# Substitutions in a minibinder against leucine-responsive regulatory protein

The starting design was a largely helical minibinder of 86 residues, and it had no well-defined position on its target, the bacterial leucine-responsive regulatory protein. All structures and outcomes here were predicted by a model, and none was checked by experiment.

Target sequence: MDELLTILQENARTSLEDIARMLRSTPEAVAARIAEYEKNGTIRGYRALVNEDLLQQDNVTAVIEVRVQPEREGGFDRIARRISGFPEVVNMYLMSGKYDLLLFVEGKNLREVASFVSERLSTLDGVLSTGTHFMLKTYKQDGVLMDGDKVDERLQISP

Starting design: GDSIMIELDEIIKAAREEVLMRFNLLLNYDDREEISEVLRELKEIFEKKGVSVEEFKAFIKYFLKLMGYDKDSPVYQRVAKALKKI

Each candidate was made from the best design so far, called the template, and compared with it. All substitutions were in the binder.

## Phenylalanine 63 to tyrosine

Changing phenylalanine 63 to tyrosine, in helix 4, reduced predicted binding. The ring gained a hydroxyl group, but neither design could be placed reliably on the target, so no contact explained the drop. The starting design remained the template.

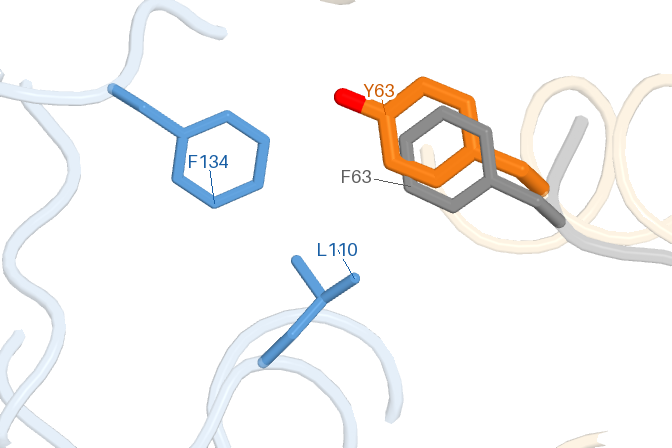
Phenylalanine 63 to tyrosine with target Leu110 and Phe134, showing the old side chain in gray, the new one in orange and target residues in blue. The close-ups each come from a single predicted structure, whose polar contacts are dashed; the text counts only contacts that most of the models share.

## Lysine 13 to threonine and asparagine 28 to histidine

With lysine 13 changed to threonine in helix 1 and asparagine 28 to histidine in helix 2, the candidate scored below the template. Its placement was still uncertain, leaving the cause unclear, and both substitutions were dropped.

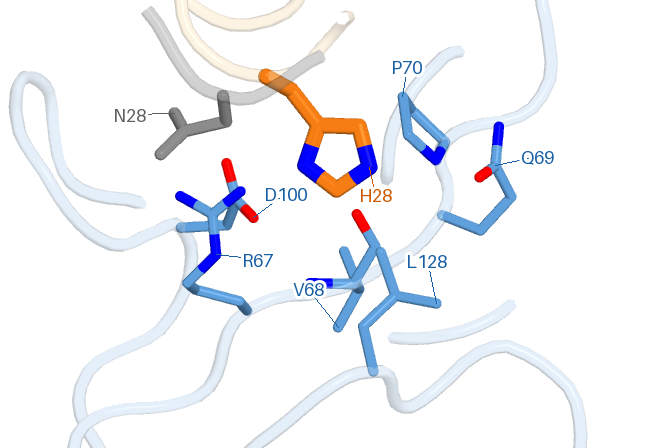
Asparagine 28 to histidine with target Arg67, Val68, Gln69, Pro70, Asp100 and Leu128, the old binder overlaid on the new pose.

## Methionine 5 to glutamate and tyrosine 69 to phenylalanine

Methionine 5 to glutamate, together with tyrosine 69 to phenylalanine, improved predicted binding. The binder now took a defined position, with its Glu5 in helix 1 resting against target Arg111. Binder Phe69, in a loop, made no consistent contact. An acidic side chain plausibly suited the positively charged arginine, but either substitution could have been responsible. This candidate became the template.

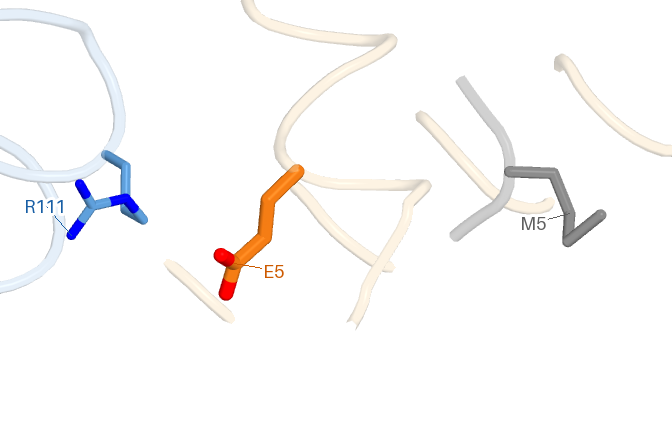
Methionine 5 to glutamate with target Arg111, the old binder overlaid on the new pose.

## Aspartate 9 to glutamate

When aspartate 9 was changed to glutamate in helix 1, predicted affinity rose. The aspartate had touched only target Asn109. The glutamate also lay against target Leu110 and hydrogen-bonded to the backbone of Leu110 and Arg111. Its extra methylene probably brought the same negative charge within reach of those backbone groups. The substitution was kept.

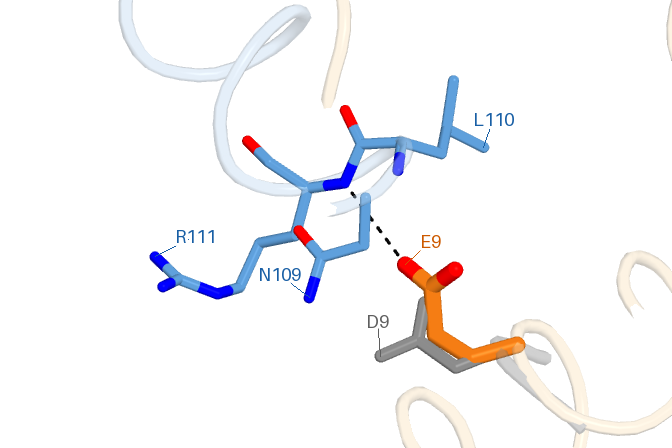
Aspartate 9 to glutamate with target Asn109, Leu110 and Arg111.

## Phenylalanine 23 to methionine and leucine 66 to tryptophan

Phenylalanine 23 to methionine and leucine 66 to tryptophan made a far poorer predicted binder. In helix 2, binder Phe23 had covered target Leu110 and Phe134. In helix 4, binder Leu66 had fitted against target Arg111 and Ala114, its backbone hydrogen-bonded to Ser118. The candidate had no reliable placement and was discarded. Tryptophan may have been too bulky, the lost ring may have mattered, or both.

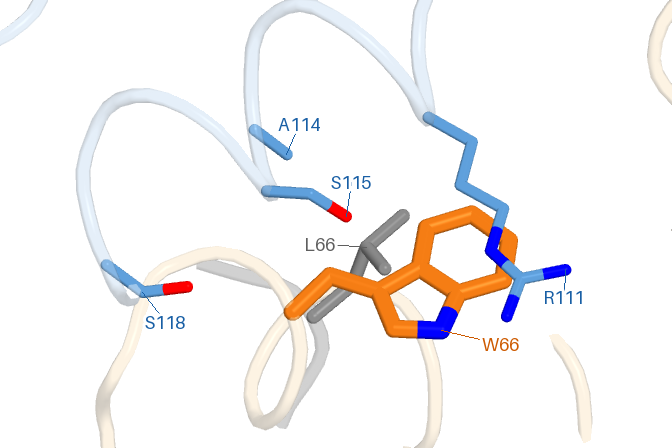
Leucine 66 to tryptophan with target Arg111, Ala114, Ser115 and Ser118.

## Leucine 20 to valine and methionine 67 to leucine

After leucine 20 was changed to valine and methionine 67 to leucine, predicted affinity fell sharply. Both original residues, in helices 2 and 4 respectively, had pressed against target Phe134, and the methionine had also reached target Ala114 and Thr132. The binder lost its defined position, perhaps because the shorter side chains, although still hydrophobic, could not fill the same space. The template stayed.

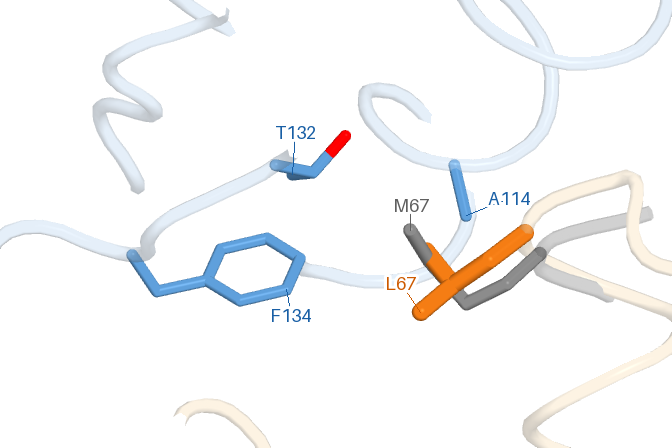
Methionine 67 to leucine with target Ala114, Thr132 and Phe134.

## Glutamate 17 to arginine and asparagine 24 to leucine

In helix 2, glutamate 17 to arginine and asparagine 24 to leucine greatly reduced predicted binding. Binder Glu17 had only grazed target Leu136, whereas binder Asn24 had sat against target His133 and Phe134 and hydrogen-bonded to the latter's backbone. A leucine side chain cannot make that bond, which may be why the placement became uncertain, although the arginine could have contributed. Neither was kept.

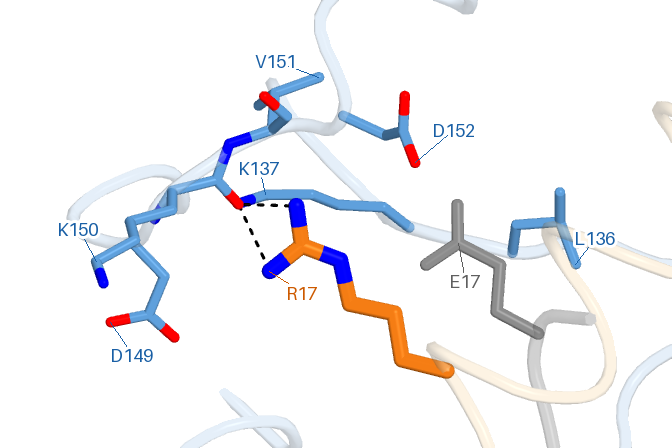
Glutamate 17 to arginine with target Leu136, Lys137 and Asp149 through Asp152.

## Leucine 8 to glutamate and leucine 66 to methionine

The candidate carrying leucine 8 to glutamate and leucine 66 to methionine scored below the template. Position 8, in helix 1, exchanged a faint contact with target Leu110 for a salt bridge to target Arg111, while binder Met66 preserved the leucine's contacts. However, binder Glu5 lost its packing and salt bridge with that arginine, and binder Glu9 lost its bond to the target Leu110 backbone. The new glutamate may simply have competed with its neighbors. The pair was dropped.

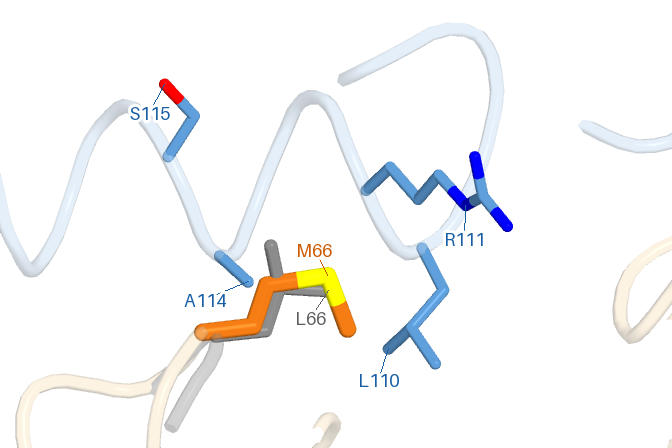
Leucine 66 to methionine with target Leu110, Arg111, Ala114 and Ser115.

## Isoleucine 12 to valine and methionine 21 to arginine

Isoleucine 12 to valine in helix 1 and methionine 21 to arginine in helix 2 raised predicted affinity. The valine touched target Leu110 more lightly than the isoleucine had, and the arginine lay against target Leu136, as the methionine had. Binder Glu17 settled onto Leu136 too, while binder Phe23 lost contact with target Phe134. These mixed shifts did not single out a cause. Both substitutions entered the template.

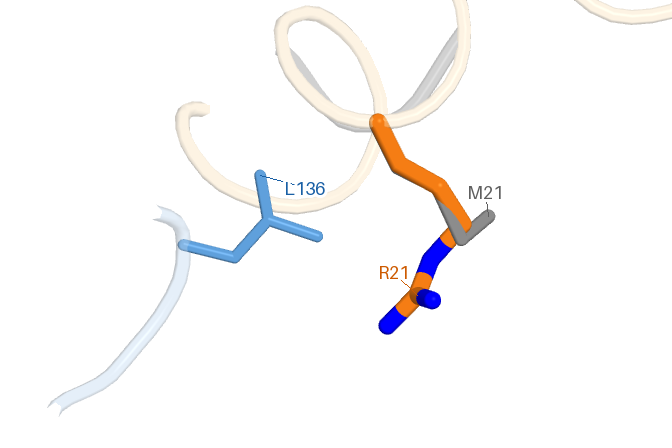
Methionine 21 to arginine with target Leu136.

## Valine 12 to threonine and leucine 66 to phenylalanine

Valine 12 to threonine, paired with leucine 66 to phenylalanine, was expected to hurt binding severely. The valine had brushed target Leu110 and the leucine had rested on target Arg111 and Ala114, but the candidate had no dependable placement and was set aside. As with tryptophan, an aromatic ring may have fitted poorly at position 66, though the polar threonine could also have been responsible.

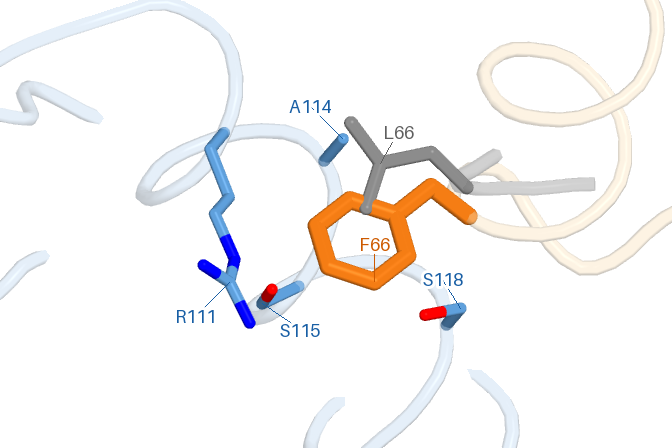
Leucine 66 to phenylalanine with target Arg111, Ala114, Ser115 and Ser118.

## Glutamate 37 to lysine and lysine 49 to histidine

Changing glutamate 37 to lysine and lysine 49 to histidine gave a better predicted binder. Neither of these helix 3 positions consistently touched the target before or after, so contacts did not explain the gain. Both substitutions were carried forward.

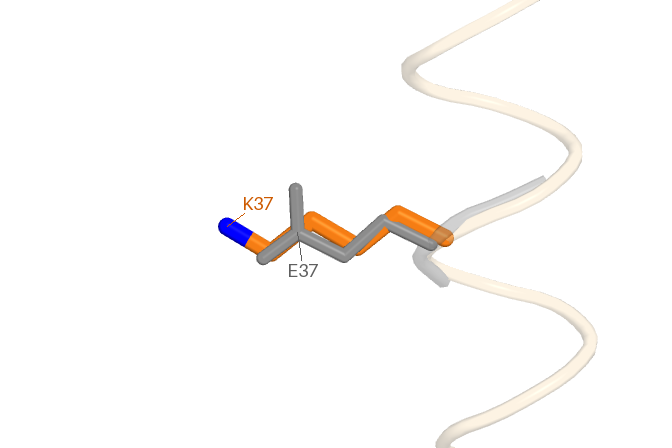
Glutamate 37 to lysine, with no target residue near enough to show.

## Glutamate 17 to arginine and alanine 82 to valine

With glutamate 17 changed to arginine and alanine 82 to valine, predicted affinity fell. The glutamate had leaned on target Leu136. The arginine hydrogen-bonded to that residue's backbone and formed a salt bridge with target Asp53, but also pressed against the positively charged target Lys137. Repulsion may have outweighed the new bonds. Position 82, in helix 5, stayed off the interface, although an indirect effect remained possible. The template was retained.

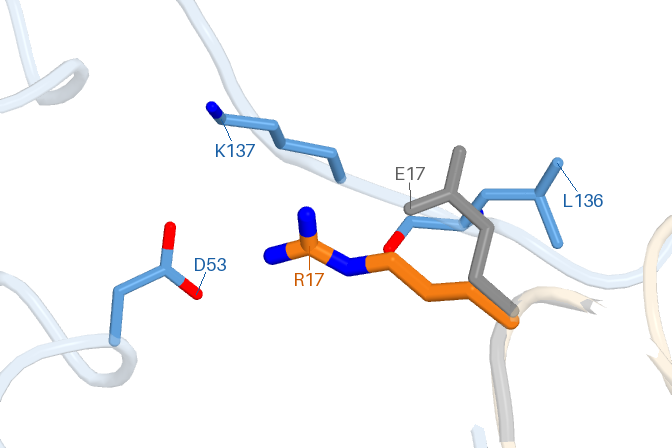
Glutamate 17 to arginine with target Asp53, Leu136 and Lys137.

## Phenylalanine 23 to leucine and tyrosine 62 to aspartate

Phenylalanine 23 to leucine with tyrosine 62 to aspartate scored far below the template. The leucine hardly reached target Leu110, where the phenylalanine had packed, and the aspartate in helix 4 lost the tyrosine's light contact with target Arg111. Removing these rings may have loosened the interface or the binder's own fold. Neither substitution was kept.

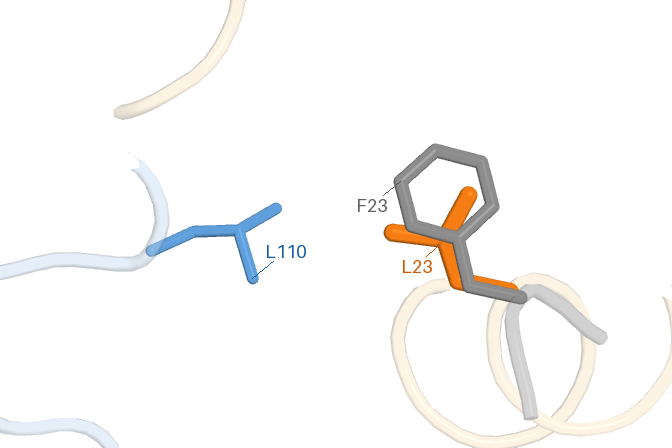
Phenylalanine 23 to leucine with target Leu110.

## Arginine 32 to proline

Arginine 32 to proline, in helix 3, left predicted binding essentially unchanged. Neither residue had a lasting contact with the target. Binder Asn28 stopped packing against target His133, apparently at little cost. The template kept its arginine.

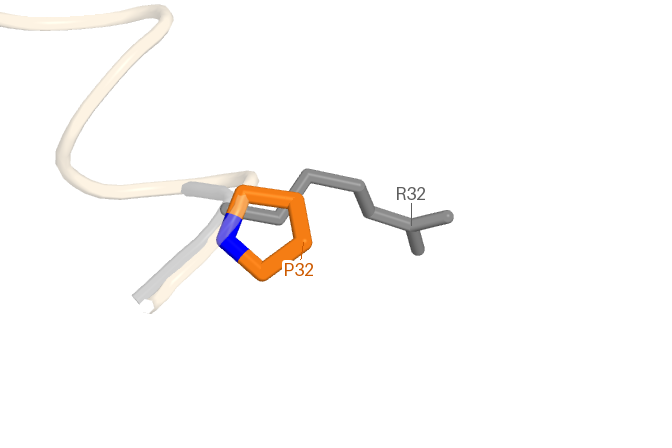
Arginine 32 to proline, with no target residue close enough to appear.

## Valine 38 to alanine and phenylalanine 59 to leucine

Valine 38 to alanine in helix 3 and phenylalanine 59 to leucine in helix 4 improved predicted binding. Neither position engaged the target in either design, but binder Asn28 gained a hydrogen bond to target His133. The smaller side chains may have let the helices settle differently. This candidate became the template.

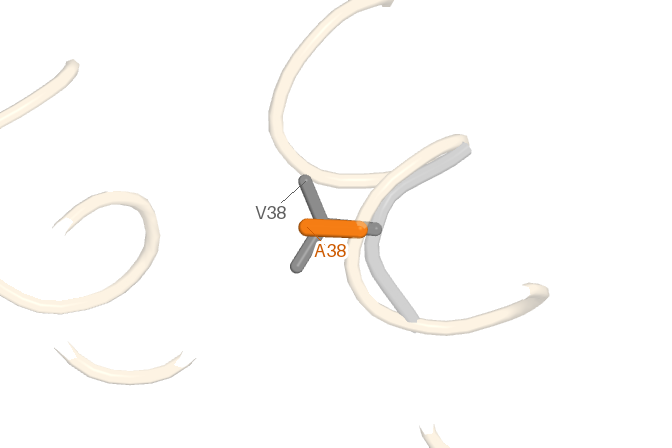
Valine 38 to alanine, with no target residue within drawing range.

## Glutamate 9 to leucine and lysine 13 to serine

The candidate with glutamate 9 to leucine and lysine 13 to serine scored about level with the template. The leucine gave up the glutamate's hydrogen bonds to the target backbone but packed against target Asn109, Leu110 and Arg111. The serine replaced the lysine's packing and salt bridge at target Asp58 with a hydrogen bond. The new contacts may have roughly offset those lost, and the template stayed.

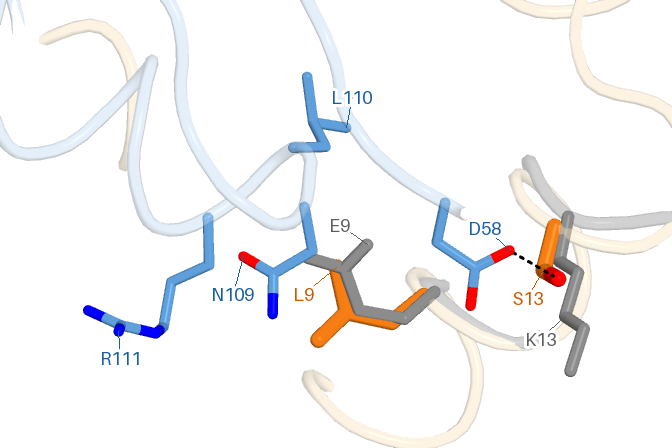
Glutamate 9 to leucine and lysine 13 to serine with target Asp58, Asn109, Leu110 and Arg111.

## The final design

The best design was the candidate that introduced Ala38 and Leu59, having inherited Glu5, Glu9, Val12, Arg21, Lys37, His49 and Phe69. It scored far above the starting design, and its interface was predicted with confidence.

Final design: GDSIEIELEEIVKAAREEVLRRFNLLLNYDDREEISKALRELKEIFEKHGVSVEEFKALIKYFLKLMGFDKDSPVYQRVAKALKKI

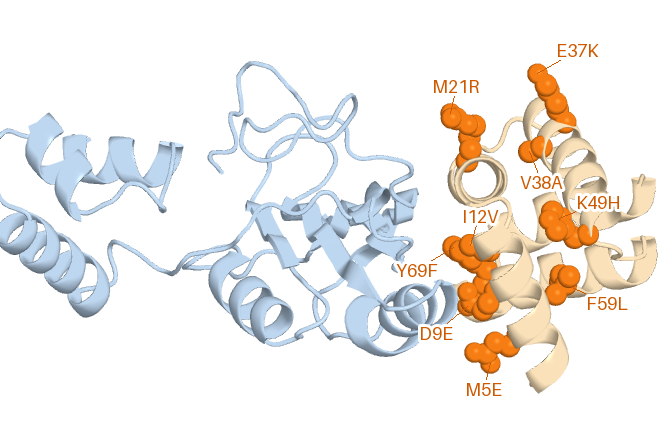
The whole final complex, with the target in pale blue, the binder in pale orange and side chains that differ from the start as orange spheres.

## What this target wants from a binder

The predictions favored close hydrophobic packing over target Leu110, Ala114 and Phe134, supplied mainly by binder Leu20, Phe23, Leu27, Phe63, Leu66 and Met67. Nearby, the long side chains of binder Glu17 and Arg21 covered target Leu136.

Polar contacts surrounded this patch. Binder Glu5 paired with target Arg111, and binder Lys13 with target Asp58, while binder Glu9, Arg16, Asn24 and Asn28 hydrogen-bonded to the target's backbone. Reach seemed to matter more than charge at position 9, where glutamate scored above aspartate and leucine was tolerated alongside Ser13.

The predictions disfavored binders with aromatic rings at position 66, shorter side chains at 20 and 67, no ring at 23, leucine at 24, arginine at 17 or an additional acid at 8. Each of these came with a second substitution, so the individual warnings are tentative. Extra salt bridges did not guarantee higher predicted affinity, and some gains came from positions away from the interface.